Recognition of a bacterial protein-tyrosine-phosphatase by a nanobody

The target was a bacterial protein-tyrosine-phosphatase: MNILIVCTANINRSYMAERILKGHLKKGGEKHIHVSSAALLDMKGADADPVAAGLLMENGYDGSGHRSSFLTDRQIDQADLILVMENSQKRLVLDRFPKADGRVRLLKSYSENYSDADPDIQDPYRMSIYHYRVCFSEIYLSVQGLLESLSKRGQR

The starting binder was a 124-residue nanobody: EVQLVESGGGLVQPGGSLRLSCAASGRISNIIGMGWYRQAPGKGRELVAGINDGGDTRGYADSVKGRFTISRDNAKNTLYLQMNSLRPEDTAVYYCAFKKIVRRSGSVEGYDYWGQGTLVTVSS

Predicted starting complex, target first:
């Protein structure tokens, strides 16, 4: 099963989500679940945001070696599940890649207390450390809900 | 209320080893990660190492990678830092922190419990 996580630049939100999810899949021994991340904008292989990398490390995740990856047609073809941070990103993915229809979901929709009134994980870029911590926390909780969903599928 | 207590600090020669411990004095629920930080004289507090809620993944500052190992004993509610090949620049007060998520008014926030610190001096 291939999971692709997408945000605008792939230096904050999708980067953190990928690394948190990978960290927990190693724990479960889920050899059949592969995780990657990509950007809607070509960042020309930019490094991760240092604040996001620091938050990963503080919580025991491997933040090293990340380069932003521009979203390609092949990545869409290979993905079984495509996760986005915002409704606007879902629309952009479907506009560029109509064949992804039915496979694109909001990461936040996996959070236990998800609400249609607050569906987005906001971009923390150039905001305060408080905003980065909120973003990290929302991603963490959403990834926990996703892991729970993946575990139930595997048991059935 | 939870209190974190560090121990195992002291004076050690360059190239030596120390093992720091951090024990929690109460029950801690909803911890998502734990870490060691240090503060040298005249400097800000910096991350040394972190470990996730399951204990399966670990992150290290570049300056300590390959020399320090973070670990935990889930049964004893204790966090450890094994420090090998110590250098004078490792001299600092070492703090442990336990990290929690709390919900406030439809939002989520990170919250940290901190210990009081333990002094490590690396000197000839």
């Amino acid at each position: 099963m291939n999971i692709l996580i997408v945000c605008t630049a792939n230096i904050n939100r999708s980067y953190m989500a990928e690394r948190i999810l990978k960290g927990h899949l190693k724990k479960g021994g889920e050899k059949h679940i592969h995780v990657s991340s990509a950007a809607l904008l070509d960042m020309k292989g930019a490094d991760a945001d240092p604040v996001a990398a620091g938050l990963l490390m503080e919580n025991g995740y491997d933040g090293s070696g990340h380069r932003s990856s521009f979203l390609t047609d092949r990545q869409i073809d290979q993905a079984d599940l495509i996760l986005v941070m915002e409704n606007s990103q879902k629309r952009l993915v479907l506009d560029r890649f109509p064949k992804a229809d039915g496979r694109v979901r909001l990461l936040k929709s996996y959070s236990e207390n998800y609400s249609d009134a607050d569906p987005d994980i906001q971009d923390p870029y150039r905001m305060s450390i408080y905003h980065y911590r909120v973003c990290f926390s929302e991603i963490y909780l959403s990834v926990q809900g996703l892991l729970e969903s993946l575990s139930k599928r595997g048991q059935r | 209320e939870v209190q974190l207590v560090e121990s195992g600090g002291g004076l050690v020669q360059p190239g030596g080893s120390l093992r720091l411990s951090c024990a929690a004095s109460g029950r801690i629920s909803n911890i998502i990660g734990m870490g060691w930080y240090r503060q040298a004289p005249g400097k800000g507090r910096e991350l040394v190492a972190g470990i996730n809620d399951g204990g399966d993944t670990r992150g290290y500052a570049d300056s300590v990678k390959g020399r320090f190992t973070i670990s935990r004993d889930n049964a004893k509610n204790t966090l450890y830092l094994q420090m090998n090949s110590l250098r004078p620049e490792d001299t600092a007060v070492y703090y442990c922190a336990f990290k929690k998520i709390v919900r406030r008014s439809g939002s989520v926030e990170g919250y940290d419990y901190w210990g009081q610190g333990t002094l490590v001096t690396v000197s000839s």

The site was mainly helical, comprising target residues Gly23 to Lys27, Leu55 to Asn59 and Arg133 to Leu141, with loops contributing Gly60, Tyr61 and Ser111 to Asn113. Numbering is sequential along each chain and follows no antibody scheme. All structures and outcomes were computed, and none was measured. Each variant altered the best binder so far, called the baseline, and was compared with it.

Once asparagine 52 to threonine, threonine 57 to asparagine and glycine 110 to tyrosine were introduced, the predicted interaction was greatly strengthened. In CDR3, Gly110 had only grazed target Arg133. Tyrosine packed against the target's Leu55, Arg133 and Phe136 and hydrogen-bonded to its Glu58 and Asn59, a good use of a ring with a polar tip. In CDR2, Thr52 lay against target Gly60 and Tyr61, while position 57 moved its hydrogen bond from the backbone of target Gly60 to that of Gly23. The tyrosine plausibly contributed most, though it was not isolated. All three changes entered the baseline.

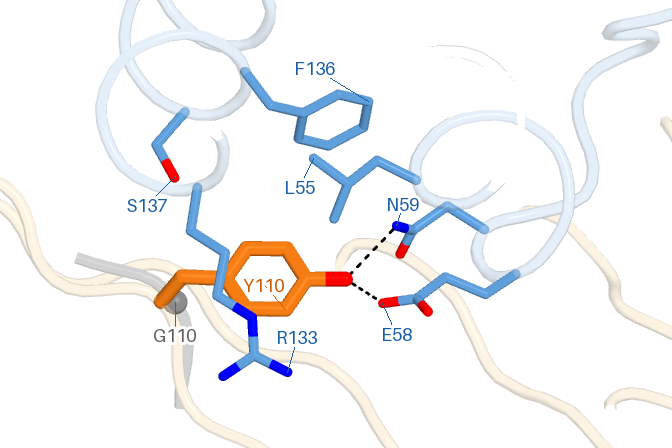
Glycine 110 to tyrosine near target Leu55, Glu58, Asn59, Arg133 and Phe136, with old side chains gray, new ones orange and target residues blue. Here and below, any dashes link polar atoms that lie close in one sampled model; the description keeps to bonds found in a majority of the models.

Predicted affinity following glycine 33 to proline and methionine 34 to aspartate turned out far lower. These CDR1 residues had only brushed target Asn59 and Glu58, respectively. No reliable complex emerged, but proline may have strained the backbone, or aspartate put a charge where the nanobody's fold preferred a hydrophobic group.

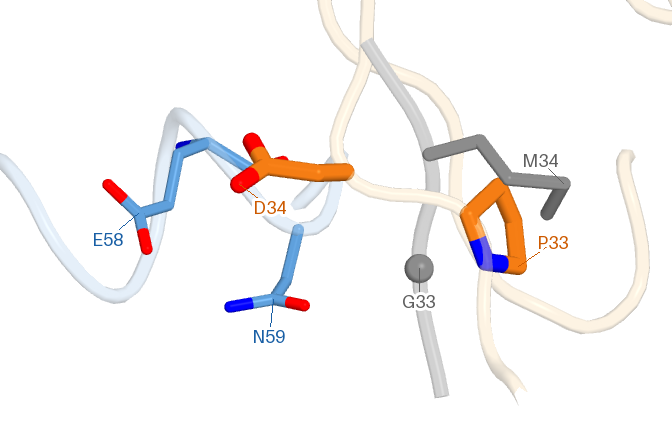
Glycine 33 to proline and methionine 34 to aspartate, overlaid on the baseline pose near target Glu58 and Asn59.

The binder with tyrosine 110 to lysine and aspartate 112 to leucine was expected to bind far less avidly than the baseline. Its placement was uncertain. Lysine offered a positive charge in place of the ring beside target Arg133, and leucine could not reproduce Asp112's salt bridge to that arginine. Either might have mattered.

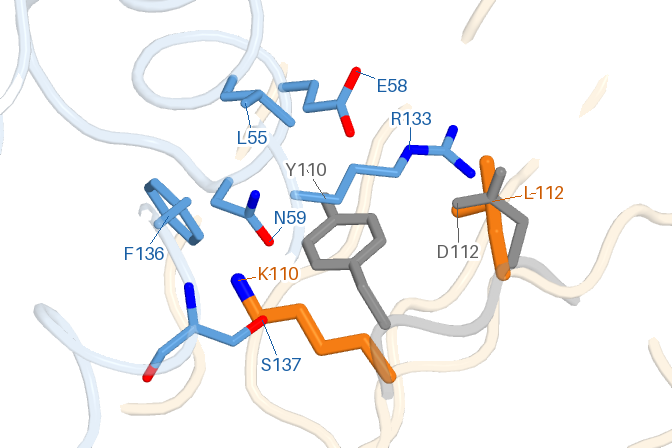
Tyrosine 110 to lysine and aspartate 112 to leucine, overlaid on the baseline pose near target Glu58, Asn59, Arg133 and Phe136.

Together, arginine 58 to lysine, lysine 99 to asparagine and tyrosine 110 to histidine pushed predicted binding sharply downward. The binder's Arg58 had made little contact, whereas its Lys99 had formed a salt bridge with target Glu58. Histidine, though aromatic, may have been too short to do tyrosine's work. Without a dependable structure, the cause stayed open.

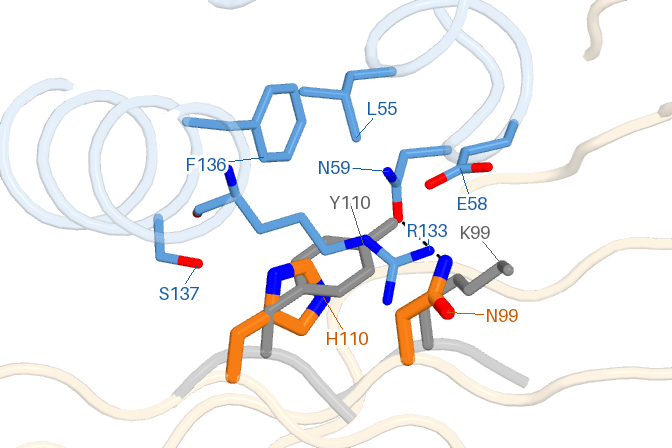
Tyrosine 110 to histidine and lysine 99 to asparagine near target Glu58, Asn59, Arg133 and Phe136.

Judged against the baseline, the variant with glycine 50 to glutamate and isoleucine 101 to valine had a much looser predicted hold. It could not be positioned with confidence. Gly50 had lain close to target Met57, Glu58 and Gly60, where glutamate risked crowding and repulsion. Ile101 had rested on target Ser137, Tyr140 and Leu141, which the smaller valine might have covered less well.

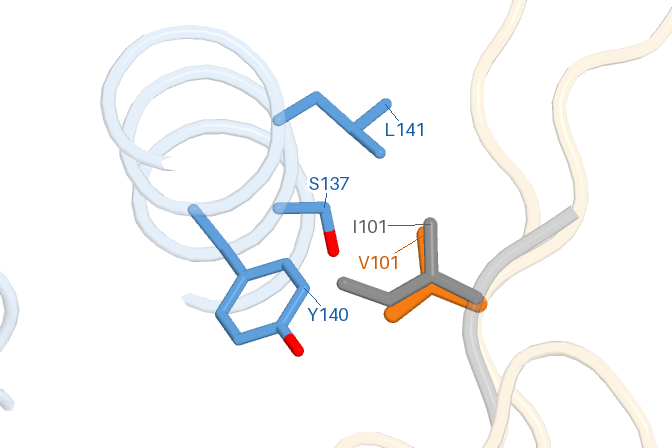
Isoleucine 101 to valine, overlaid on the baseline pose near target Ser137, Tyr140 and Leu141.

Carrying glycine 50 to asparagine and asparagine 57 to arginine, the binder was predicted to attach far less firmly. Asn50 gained hydrogen bonds to the backbone of target Met57 and Glu58. However, framework Tyr37 lost its bond to target Glu58, and the binder's Leu47 and Ile32 lost packing on target Met57 and Asn59, respectively. Arg57 reached target Tyr61 but gave up the bond to Gly23. A side chain at position 50 may have displaced more useful contacts than it added.

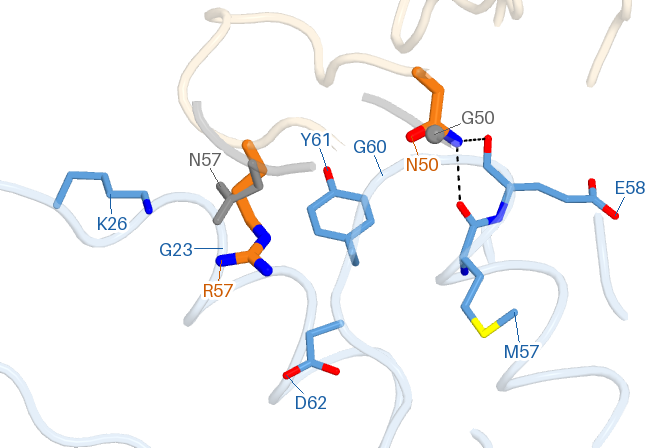
Glycine 50 to asparagine and asparagine 57 to arginine near target Gly23, Met57, Glu58 and Tyr61.

With isoleucine 32 to serine, threonine 52 to valine and aspartate 56 to proline, the modelled interaction was severely undermined. Ile32 had covered target Asn59, Phe136 and Tyr140, a largely aromatic surface ill suited to a small polar serine. Valine removed the hydroxyl next to target Gly60 and Tyr61, and proline constrained CDR2 beside target Lys27. No trustworthy arrangement was found to separate these possibilities.

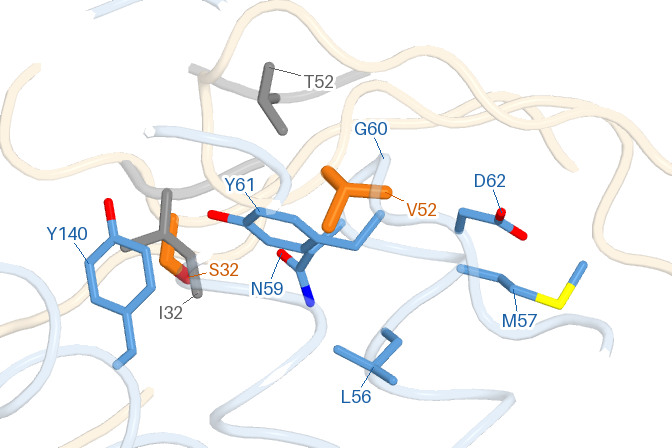
Threonine 52 to valine and isoleucine 32 to serine, overlaid on the baseline pose near target Asn59, Gly60, Tyr61 and Tyr140.

Computed affinity after glycine 33 to histidine, asparagine 57 to glutamine and tyrosine 110 to methionine came out much lower. The binding geometry was unresolved. Histidine added bulk near target Asn59, glutamine lengthened the side chain that had bonded to target Gly23, and methionine lacked both the ring and the hydroxyl of tyrosine. Any of these could have contributed.

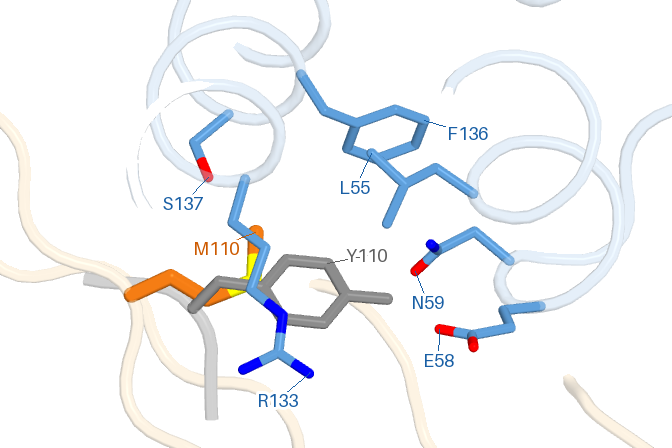
Tyrosine 110 to methionine near target Leu55, Glu58, Asn59, Arg133 and Phe136.

According to the prediction, the binder with asparagine 57 to threonine, lysine 99 to asparagine and tyrosine 110 to phenylalanine bound far less avidly. Phe110 still packed on target Arg133 and Phe136, but lost contact with Leu55 and the hydrogen bonds to Glu58 and Asn59. Asn99 bonded to target Asn59 in place of lysine's salt bridge, and Thr57 returned to the backbone of target Gly60. Losing both hydroxyl and lysine probably left target Glu58 short of partners.

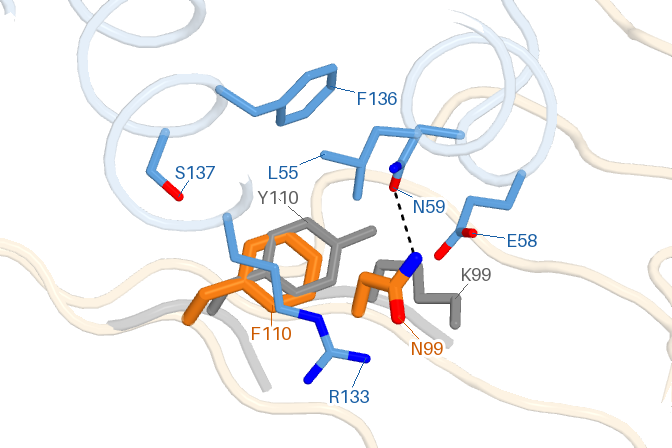
Tyrosine 110 to phenylalanine and lysine 99 to asparagine near target Glu58, Asn59, Arg133 and Phe136.

Glycine 33 to alanine with aspartate 56 to lysine drove expected binding steeply downward. No convincing complex was obtained. Lysine would have set a positive charge beside target Lys27. Alanine added only a methyl near target Asn59, yet like proline and histidine it accompanied a large loss, suggesting that position 33 needed glycine's small size or flexibility.

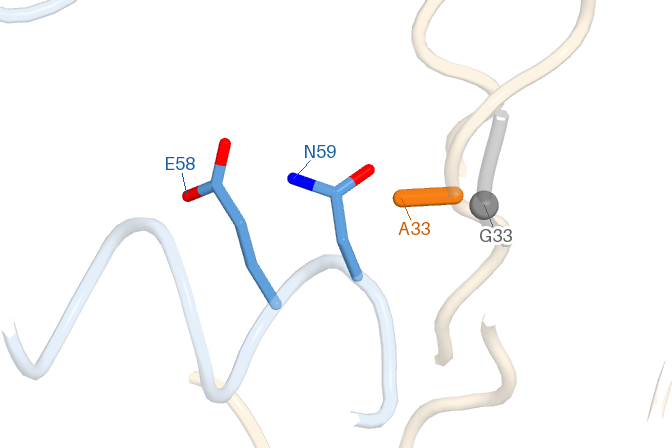
Glycine 33 to alanine, overlaid on the baseline pose near target Glu58 and Asn59.

Relative to the baseline, the variant with arginine 58 to threonine and arginine 103 to threonine had a predicted hold neither firmer nor looser. In CDR3, Arg103 had formed a salt bridge with target Glu138, bonded to Ser111 and packed on Asn113 and Leu141. Thr103 engaged only Asn113, now with a hydrogen bond, while Thr58 made a backbone bond with target Gly60. The new bonds may have compensated, or the salt bridge was worth little. The baseline was kept.

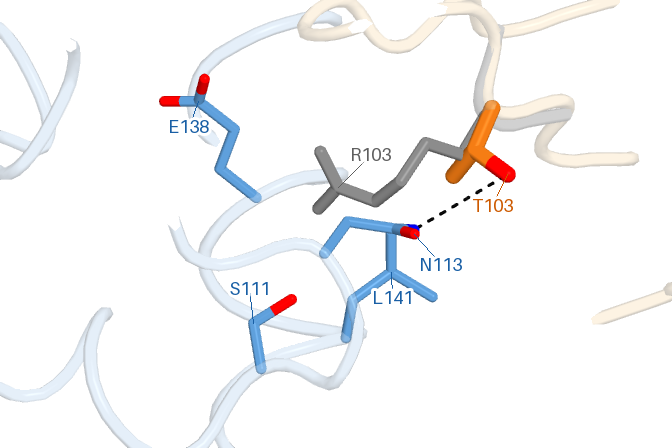
Arginine 103 to threonine near target Ser111, Asn113, Glu138 and Leu141.

Bearing methionine 34 to lysine and arginine 103 to tyrosine, the binder was expected to attach about as firmly as before. Lys34, like methionine, hardly met target Glu58. Tyr103 retained only the packing on target Asn113, and the binder's Val108 lost contact with target Glu138. The arginine's polar contacts again appeared dispensable, and neither change was adopted.

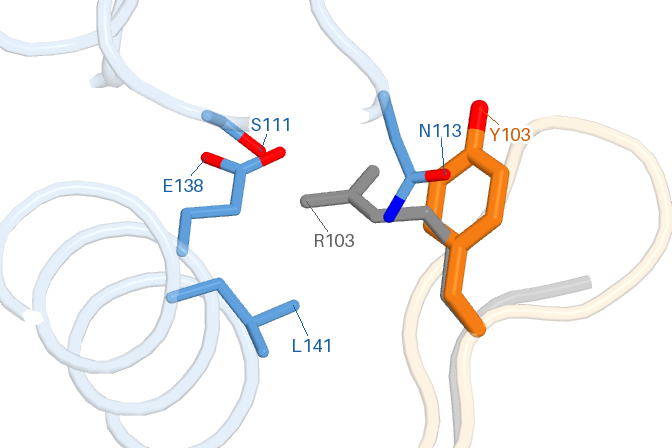
Arginine 103 to tyrosine near target Ser111, Asn113, Glu138 and Leu141.

Once lysine 99 to asparagine and aspartate 112 to glutamine were made, the predicted interaction was strengthened. Each old residue had formed a salt bridge but also sat near a like charge: Lys99 near target Arg133, and Asp112 near target Glu58. Asn99 hydrogen-bonded to target Asn59 and the backbone of Glu58, Gln112 bonded to target Arg133, and Thr52 gained a backbone bond with target Asn59. Neutral amides apparently satisfied this mixed-charge surface without repulsion. Asn99 had earlier accompanied large losses, but with Tyr110 replaced and Asp112 still present, so context probably mattered. Both changes joined the baseline.

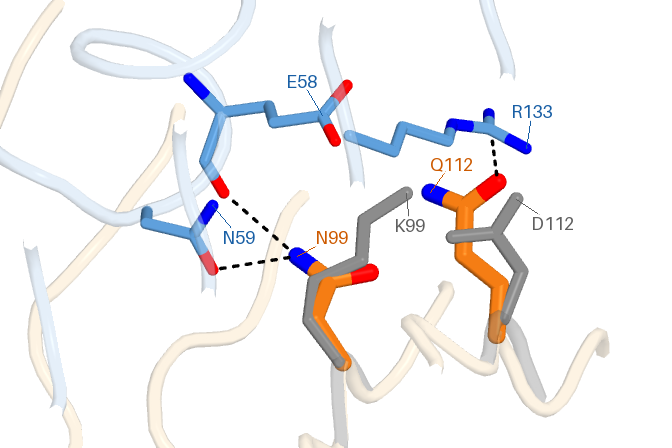
Lysine 99 to asparagine and aspartate 112 to glutamine near target Glu58, Asn59 and Arg133.

Modelled affinity following aspartate 56 to glycine, serine 105 to glycine and glycine 106 to arginine was essentially unchanged. Gly56 gave up packing and a salt bridge with target Lys27. Positions 105 and 106, previously without steady contacts, merely skimmed the target around Asn113 and Ser115 to Asp118. The salt bridge seemed inessential, and the baseline stood.

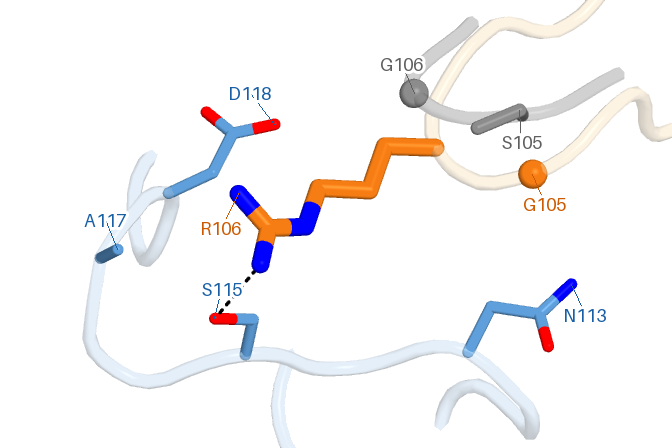
Glycine 106 to arginine and serine 105 to glycine near target Asn113, Ser115, Ala117 and Asp118.

The binder with arginine 103 to threonine, serine 105 to glycine and glycine 106 to arginine was predicted to bind about as avidly as the baseline. Thr103 lost the bonds to target Ser111 and Glu138, Gly105 made scant contact, and Arg106 settled against target Ser115. This stretch of CDR3 appeared to trade peripheral contacts at little cost or profit. The changes were not retained.

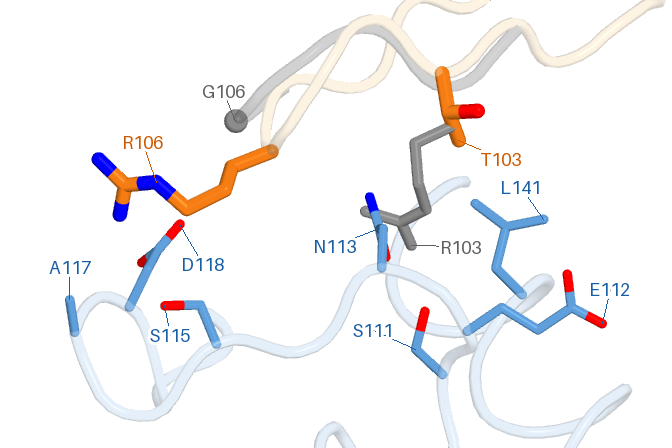
Arginine 103 to threonine and glycine 106 to arginine near target Ser111, Asn113, Ser115 and Leu141.

In combination, asparagine 30 to glycine, aspartate 53 to tyrosine and glycine 54 to aspartate pushed predicted binding upward. Positions 30 and 53 had no lasting target contact before or after. Asp54 just approached target His24 and Lys27, and the binder's Asn57 regained packing on target Gly23. These contacts did not readily explain the gain, although attraction to Lys27 or altered loop shape was possible. All three were carried forward.

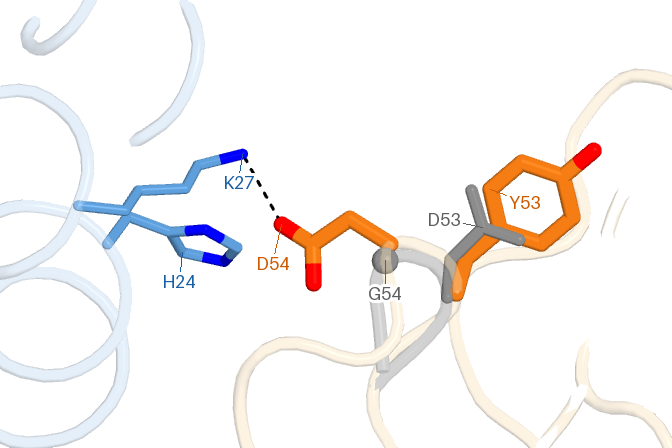
Glycine 54 to aspartate and aspartate 53 to tyrosine near target His24 and Lys27.

Against this baseline, the variant with arginine 58 to threonine, arginine 103 to isoleucine and serine 105 to glycine had about the same computed hold. Ile103 exchanged polar bonds for packing on target Glu112 and Asn113 while keeping Leu141. Thr58 again made a backbone bond with target Gly60, and Gly105 stayed clear of the target. Packing seemed to serve as well as charge at position 103, and the baseline remained.

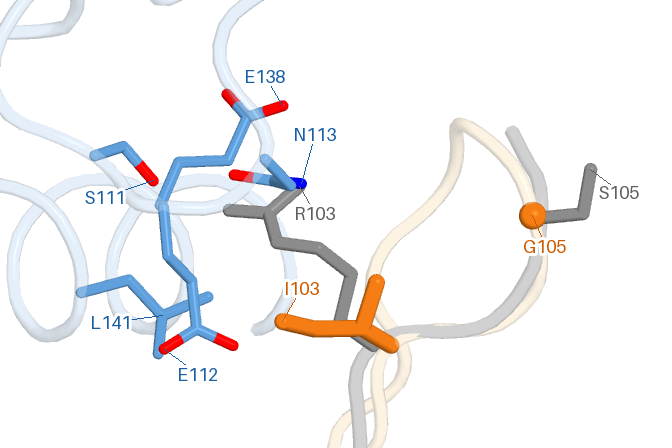
Arginine 103 to isoleucine and serine 105 to glycine near target Ser111, Glu112, Asn113, Glu138 and Leu141.

The best design thus carried Gly30, Thr52, Tyr53, Asp54, Asn57, Asn99, Tyr110 and Gln112. It had a confidently modelled interface and was predicted to bind far better than the starting nanobody.

Its sequence was: EVQLVESGGGLVQPGGSLRLSCAASGRISGIIGMGWYRQAPGKGRELVAGITYDGDNRGYADSVKGRFTISRDNAKNTLYLQMNSLRPEDTAVYYCAFNKIVRRSGSVEYYQYWGQGTLVTVSS

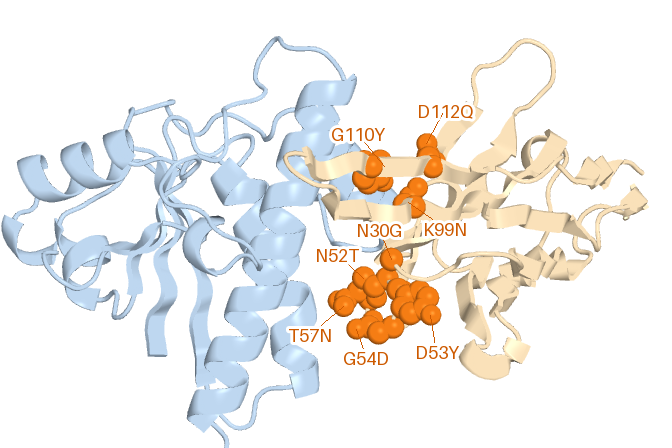
The final complex, with the target pale blue, the binder pale orange and side chains differing from the start as orange spheres.

The predictions favored a binder centered on the target's Glu58, Asn59, Arg133 and Phe136. They preferred tyrosine at binder position 110, supplying both a ring and a hydroxyl, with neutral amides at 99 and 112 and framework Tyr37 bonding to target Glu58. Around this center, the binder's Leu47 covered target Met57, while its Ile32, Ile101 and Val108 provided hydrophobic packing along the target helix from Phe136 to Leu141. The small polar Thr52 and Asn57 met the target backbone at Asn59 and Gly23. Binder positions 58, 103, 105 and 106 were tolerant, and salt bridges to target Lys27 and Glu138 appeared optional. Although changes were always tested in groups, the predictions argued against replacing Tyr110, adding side chains at Gly33 or Gly50, shrinking Ile32 or Ile101, or placing charges near like charges on the target.